# Designing a nanobody against plastocyanin

The target is plastocyanin.

Target sequence: MDETLSKDHEVLIEDFEFKPATLQISVGDTVTWINMDSAAHTATSSDEGFDSGSLSKGESFSFTFEEEGIFGYICTFHPYMEGEITVEA

Starting nanobody, numbered sequentially along the chain rather than by an antibody scheme: QVQLQESGGGLVQPGGSLRLSCTASESILKFNNMGWYRQISGKERELVARIDVITGDADYSDSVKGRFTITRDNTKNTVYLQMNSLKRGDTAVYYCNARVTPGLRRTDIWGQGTQVTVSS

Folding the sequences together gives this model.
Amino acid sequence: MDETLSKDHEVLIEDFEFKPATLQISVGDTVTWINMDSAAHTATSSDEGFDSGSLSKGESFSFTFEEEGIFGYICTFHPYMEGEITVEA
Amino acid sequence: QVQLQESGGGLVQPGGSLRLSCTASESILKFNNMGWYRQISGKERELVARIDVITGDADYSDSVKGRFTITRDNTKNTVYLQMNSLKRGDTAVYYCNARVTPGLRRTDIWGQGTQVTVSS
Repeated sequence: MDETLSKDHEVLIEDFEFKPATLQISVGDTVTWINMDSAAHTATSSDEGFDSGSLSKGESFSFTFEEEGIFGYICTFHPYMEGEITVEA
Repeated sequence: QVQLQESGGGLVQPGGSLRLSCTASESILKFNNMGWYRQISGKERELVARIDVITGDADYSDSVKGRFTITRDNTKNTVYLQMNSLKRGDTAVYYCNARVTPGLRRTDIWGQGTQVTVSS
């Protein structure tokens, strides 16, 4: 019944962090990053799977994950900001 | 281990100014960022301002934006909070925080706090 339903997940960019920093989702799910900081941030995958570009306060970026795997990402302005999306079948 | 020492708190009238200092026992270049939090009596500790110690990028809570300014002096291992146009609602204990996030693991270092009281 629910096999075709995807879920939306939210990652807040706040206090120079991704919240949550680690997130486990299913194939087909969408993740939305929302910048809550006044400083600009990005959510940028190291393997070029996704790149939000610069997000100003209140801006958001969404990406739908269609392959299982572990996808690390950073803010390119503040590279110590690290996140990880684990996608399961 | 690394210690943070706050100073500059005190009693001030509404509309007045104070400058808080937070001095680390080691170089602040070892941290990703530093910040100020406050705890208003009866409430949870809340972010006031945070600064990336390398780039100088700063972020402020909405309640202090335009009135408070966070800066750093890497040569003195010190972060400052200039507080202008103080309001009675700014009365709180102000805590300095330093943060390191090696990999996905966050580590926080806190000072012991300094009282700011805004009262006529």

Every structure and outcome here comes from computational prediction, not laboratory measurement.

1. What happens when G103R puts an arginine into the binder's CDR3? The mutant is predicted to bind worse than the starting design, our first incumbent. Neither can be placed reliably on plastocyanin, so there are no contacts to explain the difference.

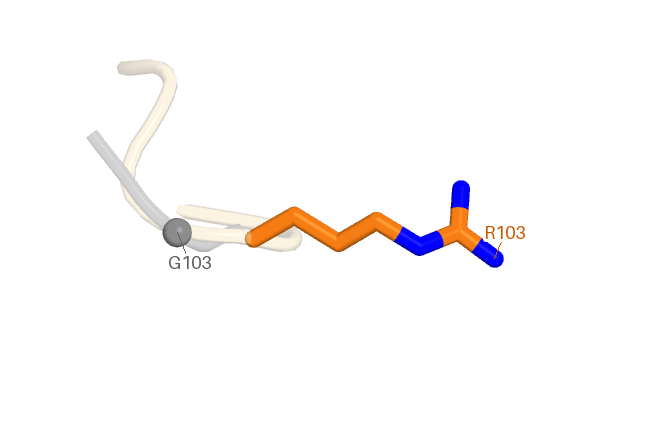
Close-up of G103R, with no target residue near enough to draw; in the close-ups, old side chains are gray, new ones orange and target residues blue. Dashes in these pictures mark polar contacts in a single prediction; the discussion ignores those that don't recur across predictions.

2. How does N33T, in CDR1, compare with the start? It ranks worse. Threonine keeps the position polar while adding a branch near the backbone, but with the binding arrangement uncertain before and after, we cannot say whether that matters.

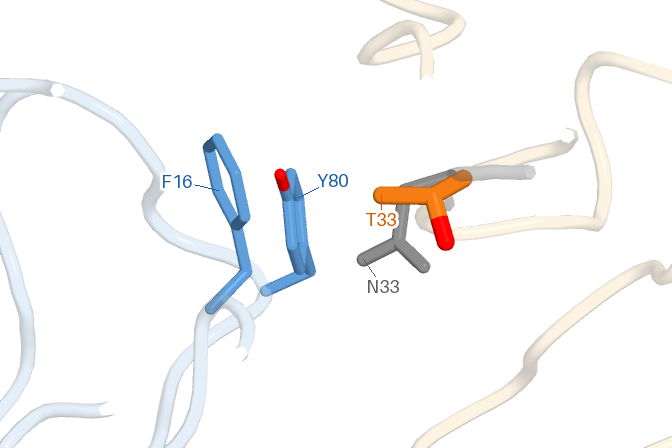
N33T shown with target Phe16 and Tyr80.

3. What does R50I do in CDR2? It gives a predicted loss. A long, positive side chain becomes a shorter hydrophobic one, though again there is no dependable model of the complex in which to follow the effect.

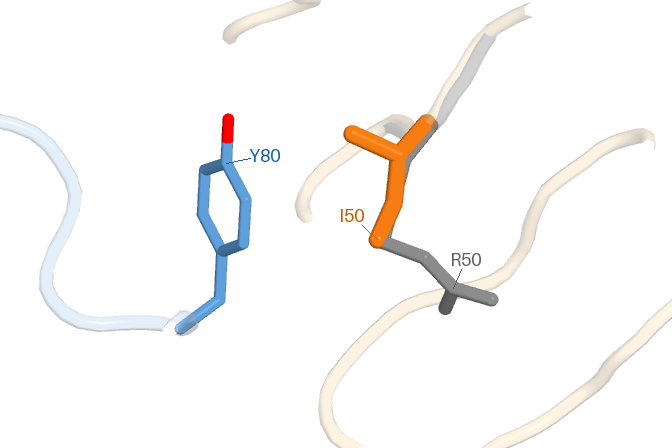
R50I beside target Tyr80, with the old binder laid onto the new pose.

4. How does T101V fare in CDR3? This mutant underperforms the start in silico. Valine has nearly the shape of threonine, with a methyl in place of the hydroxyl. What either group touches remains unknown.

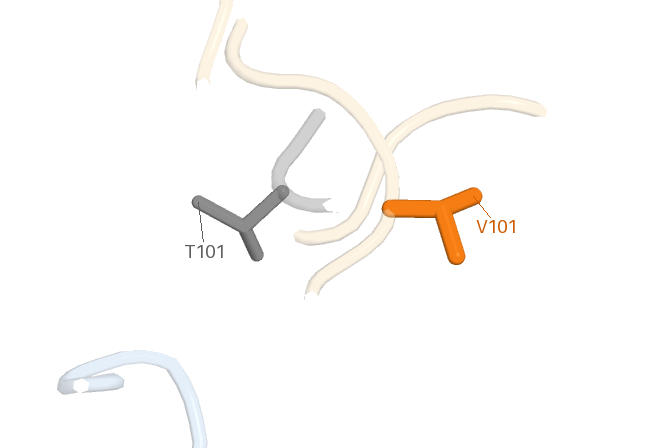
T101V with the old binder laid onto the new pose and no target residue close enough to draw.

5. What comes of adding aromatic rings through N32F and N33W in CDR1 and R106Y in CDR3? The combination ranks worse. Aromatic residues are common in antibody binding sites, but these bring no well-defined pose, and their separate effects cannot be told apart.

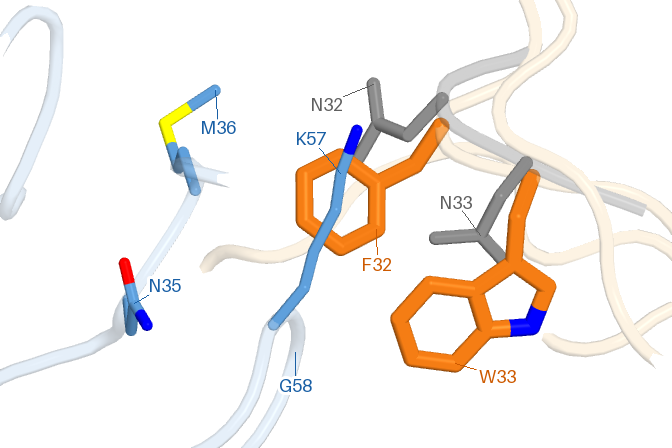
N32F and N33W with target Asn35, Met36, Lys57 and Gly58, the old binder overlaid on the new pose.

6. What about D57M in CDR2 together with L104S and R106G in CDR3? The result is a predicted loss. The mutant gives up a negative and a positive charge and trades a leucine for a small polar residue. Its placement is still uncertain, so no contact accounts for the result.

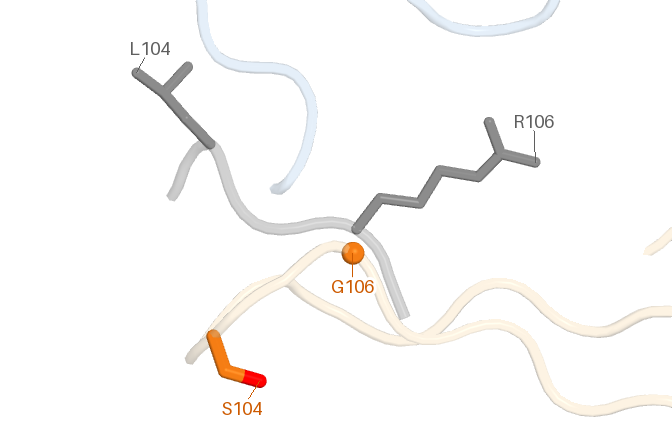
L104S and R106G, with the old binder overlaid on the new pose and no target residue within drawing range.

7. Where does D57L, on its own, rank? It ranks worse than the start. Leucine branches much as aspartate does but offers this CDR2 position neither charge nor side-chain hydrogen bonds. The modelled complexes are too unreliable to show which property counts.

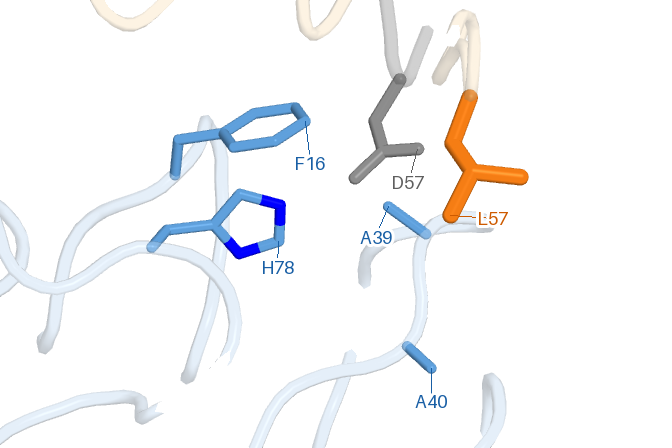
D57L shown with target Phe16, Ala39, Ala40 and His78.

8. What is the effect of T55N, also in CDR2? The prediction is essentially unchanged. One small polar residue replaces another, neither version docks convincingly, and the starting design remains the incumbent.

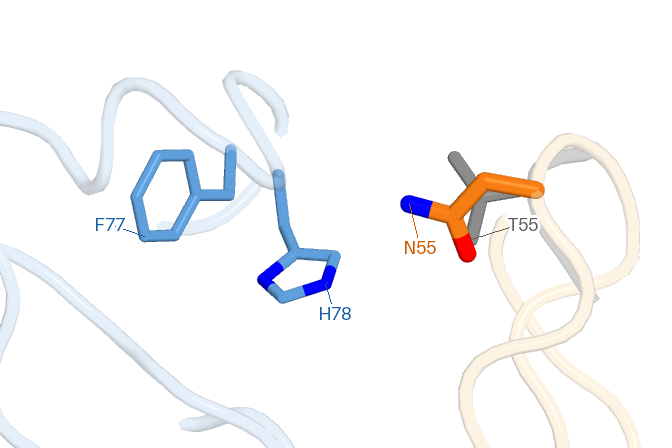
T55N shown with target Phe77 and His78.

9. What follows when D59N turns a CDR2 acid into its amide? The mutant is predicted to bind better. It also adopts a credible pose, which the start lacks. The binder's Asn59 rests against target Phe16 and Asp37, and hydrogen bonds to Asp37 and the backbone of target Ser38. A likely reason for the gain is that an aspartate here is repelled by Asp37, whereas asparagine, at nearly the same size, can donate a hydrogen bond to it. D59N is carried forward.

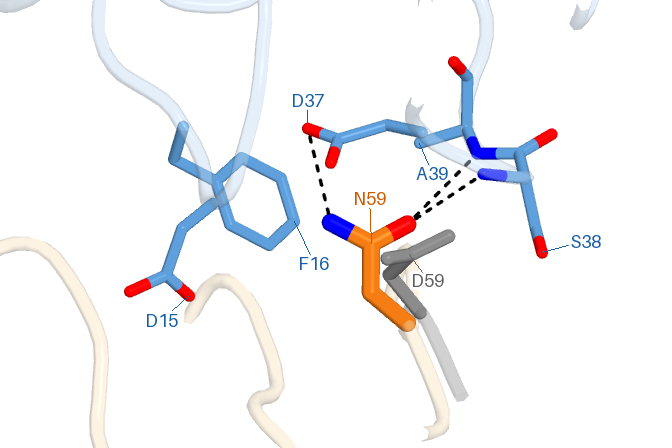
D59N among target Asp15, Phe16, Asp37, Ser38 and Ala39.

10. How does this new incumbent respond to N33T in CDR1, A58D in CDR2 and P102R in CDR3? It shows a large predicted gain. At binder position 33, a hydrogen bond to target Tyr80 gives way to packing against target Phe16 and Tyr80, rings that may suit threonine's methyl group. The binder's Asp58 grazes target Ser38 and Ala39, as the alanine does, and now Phe16 too; its backbone hydrogen bonds to that of Ala39. The binder's Arg102 finds no lasting partner, giving up the proline's contact with Tyr80. Elsewhere, binder Leu47 and Arg50 come to rest against target Asp15. No single mutation can take the credit, and since N33T alone is a loss in the starting design, its effect may depend on context. All three join D59N in the incumbent.

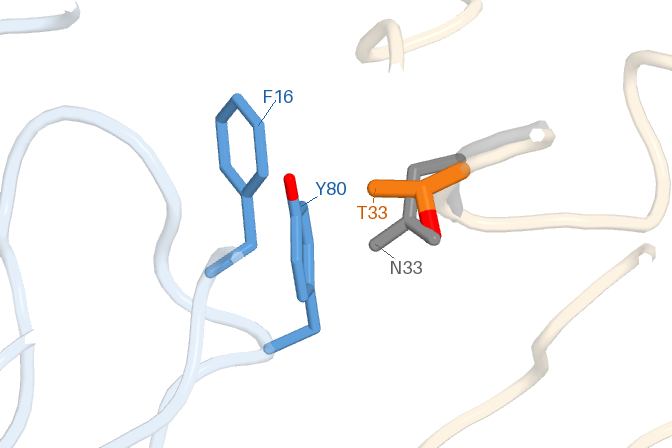
The N33T mutation of this mutant, with target Phe16 and Tyr80.

11. What does L104F change in CDR3? The mutant outperforms the incumbent in silico. The binder's Leu104 lies against target Thr22, Glu82, Gly83 and Glu84, all in strands. Phenylalanine keeps those contacts and also reaches target Ala21. Because Gly83 has no side chain, it plausibly leaves a shallow surface that a broad, flat ring covers well. L104F is kept.

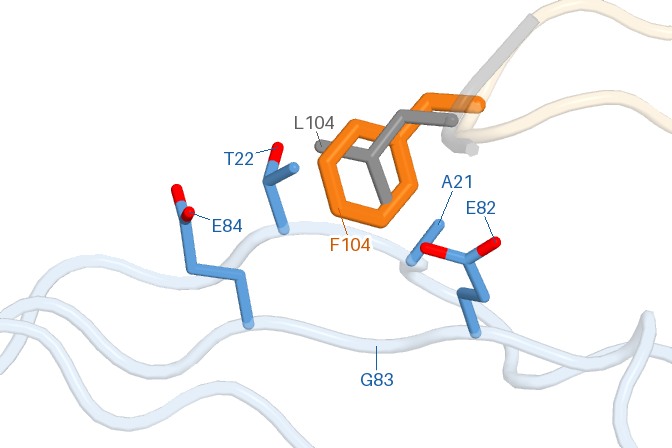
L104F with target Ala21, Thr22, Glu82, Gly83 and Glu84.

12. What happens when R99K exchanges one positive CDR3 residue for another? The mutant is predicted to bind far worse. The binder's Arg99 forms salt bridges with target Asp15 and Glu17 and a hydrogen bond to the Asp15 backbone; with lysine, the nanobody no longer has a reliable pose. Charge alone seems insufficient. Arginine's flat guanidinium group can engage several acceptors across a span that lysine's single amine probably cannot cover.

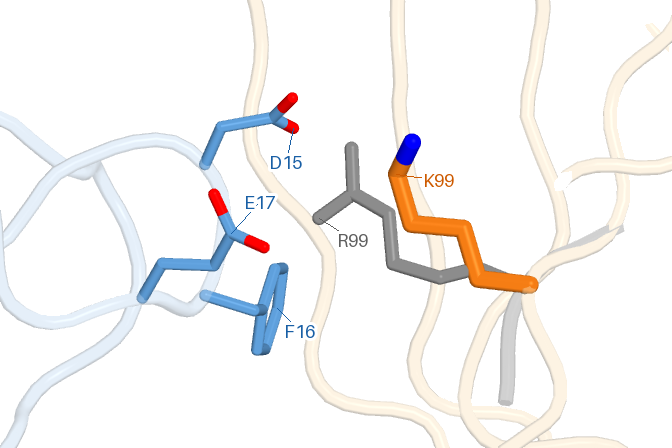
R99K with target Asp15, Phe16 and Glu17, the mutant laid onto the incumbent's pose.

13. How does N59D, which restores the original CDR2 residue, fare in this setting? It is a predicted loss. The binder's Asp59 still touches target Asp37 and hydrogen bonds to target Ser38, but the hydrogen bond to Asp37 is replaced by a close approach of two negative charges. Binder Asp58 also loses its backbone bond to target Ala39, while binder Asp57 gains contact with target Phe16. This agrees with the repulsion inferred for mutant 9, and Asn59 stays.

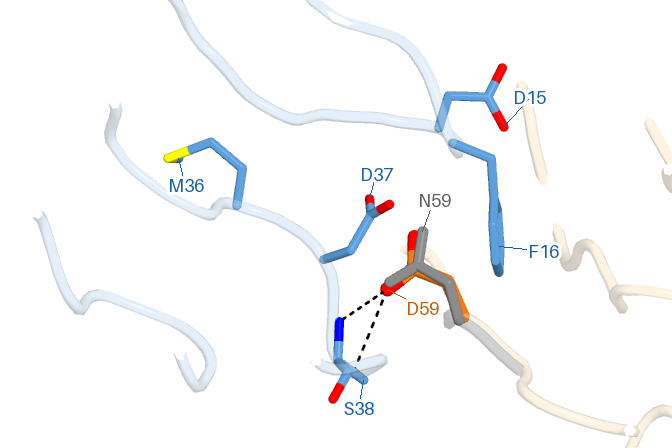
N59D among target Asp15, Phe16, Met36, Asp37 and Ser38.

14. What is the combined effect of T55Q and N59Q in CDR2 and F104R in CDR3? The mutant ranks far worse. Binder position 55 only brushes target Phe77 and His78 with either residue. The binder's longer Gln59 keeps contact with target Asp37 and a bond to the backbone of target Ser38, but loses the hydrogen bonds to their side chains. The backbone bond between binder Asp58 and target Ala39 goes too. Binder Arg104 gains a salt bridge to target Glu84, yet of the ring's broad packing it retains only target Thr22. The changes at 59 and 104 are both plausible causes, though this mutant cannot separate them.

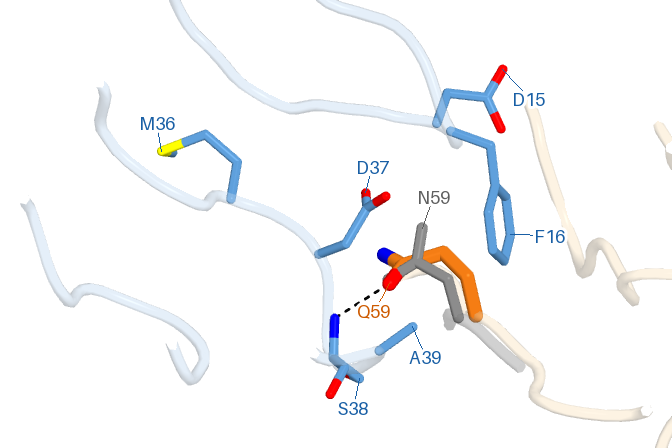
N59Q among target Asp15, Phe16, Met36, Asp37, Ser38 and Ala39.

15. What does lengthening a CDR2 acid by one carbon, in D57E, do? It brings a large predicted loss. The binder's Asp57 hydrogen bonds to target His78, whereas the glutamate version cannot be placed with confidence. Since the charge is the same, reach and geometry are the likely issue. Together with the loss for D57L, this suggests that the position needs both a short side chain and a polar tip.

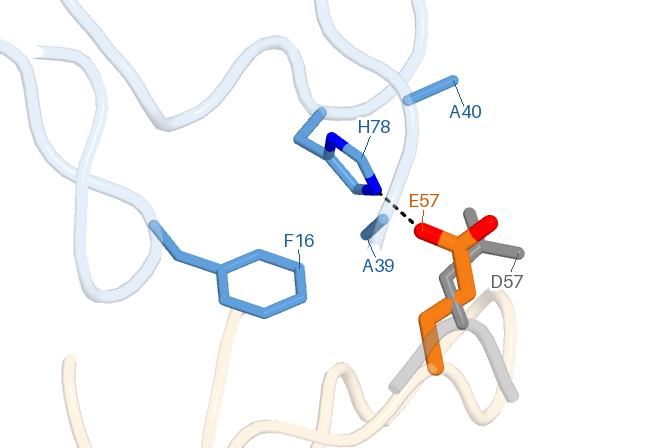
D57E shown with target Phe16, Ala39, Ala40 and His78.

16. How does F104V, in CDR3, compare with the incumbent? It underperforms in silico. The binder's Val104 touches only target Ala21, leaving Thr22 and the target strand from Glu82 to Glu84 uncovered. Phenylalanine thus ranks above both leucine and valine, which suggests that the area covered matters beyond hydrophobic character alone.

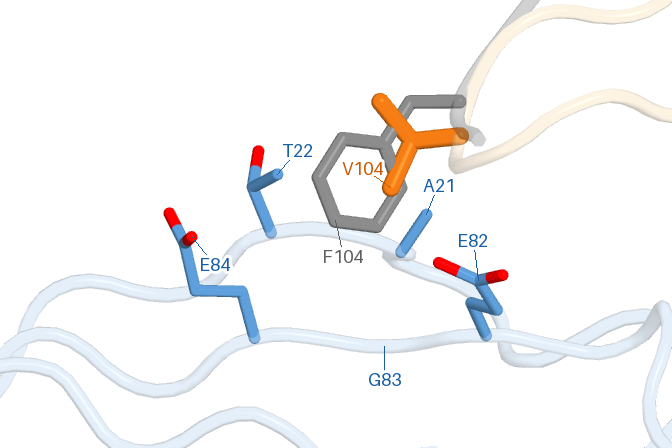
F104V with target Ala21, Thr22, Glu82, Gly83 and Glu84.

17. What results from changing CDR2 with R50I, D57R and N59S together? Predicted binding is far worse. In the incumbent, binder Arg50 pairs with target Asp15 and leans on target Phe16, binder Asp57 bonds to target His78, and binder Asn59 bonds to target Asp37 and Ser38. The mutant replaces all three side chains and has no trustworthy pose. Disturbing several polar contacts at once probably explains this, but the share of each mutation is unknown, and none is kept.

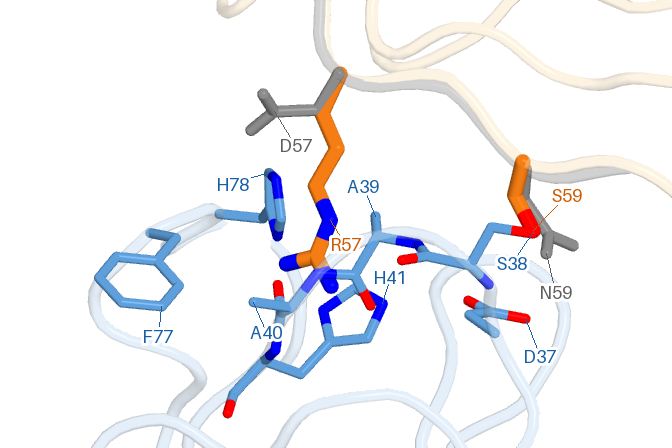
N59S and D57R with target Asp37, Ser38, Ala39, Ala40, His41, Phe77 and His78, the mutant laid onto the incumbent's pose.

The best design overall is mutant 11, which carries N33T, A58D, D59N, P102R and L104F. It is predicted to bind far better than the start, and its interface is modelled with moderate confidence.

Final sequence: QVQLQESGGGLVQPGGSLRLSCTASESILKFNTMGWYRQISGKERELVARIDVITGDDNYSDSVKGRFTITRDNTKNTVYLQMNSLKRGDTAVYYCNARVTRGFRRTDIWGQGTQVTVSS

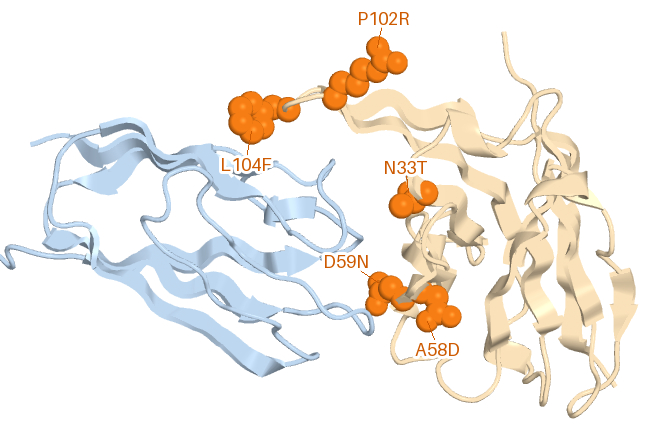
The whole final complex, with plastocyanin in pale blue, the nanobody in pale orange and the side chains that differ from the start as orange spheres.

What, then, does plastocyanin want from a binder? At its acidic Asp15 and Glu17, the predictions favor arginines. Binder Arg99 bridges both, Arg50 pairs with Asp15 and Arg106 with Glu17, while framework Tyr37 and Leu47 add contacts to Asp15. Along the neighboring target loops, they favor short polar side chains in CDR2: a neutral Asn59 facing target Asp37 and Ser38, and Asp57 facing target His78, with the backbone of binder Asp58 bonded to target Ala39.

For packing, the predictions favor a broad aromatic ring at binder position 104, lying across target Ala21, Thr22 and Glu82 to Glu84. The target's own rings meet small binder residues: Thr33 on Phe16 and Tyr80, Asn32 on Tyr80, and Asp52 on His78 and Tyr80, although no mutant isolates the value of these contacts.

The changes to avoid, by these predictions, are an acid at binder position 59, lysine at 99, a longer or hydrophobic side chain at 57, and a smaller aliphatic one at 104. Preserving charge is no guarantee on this surface, where the length and shape of a side chain appear to matter too.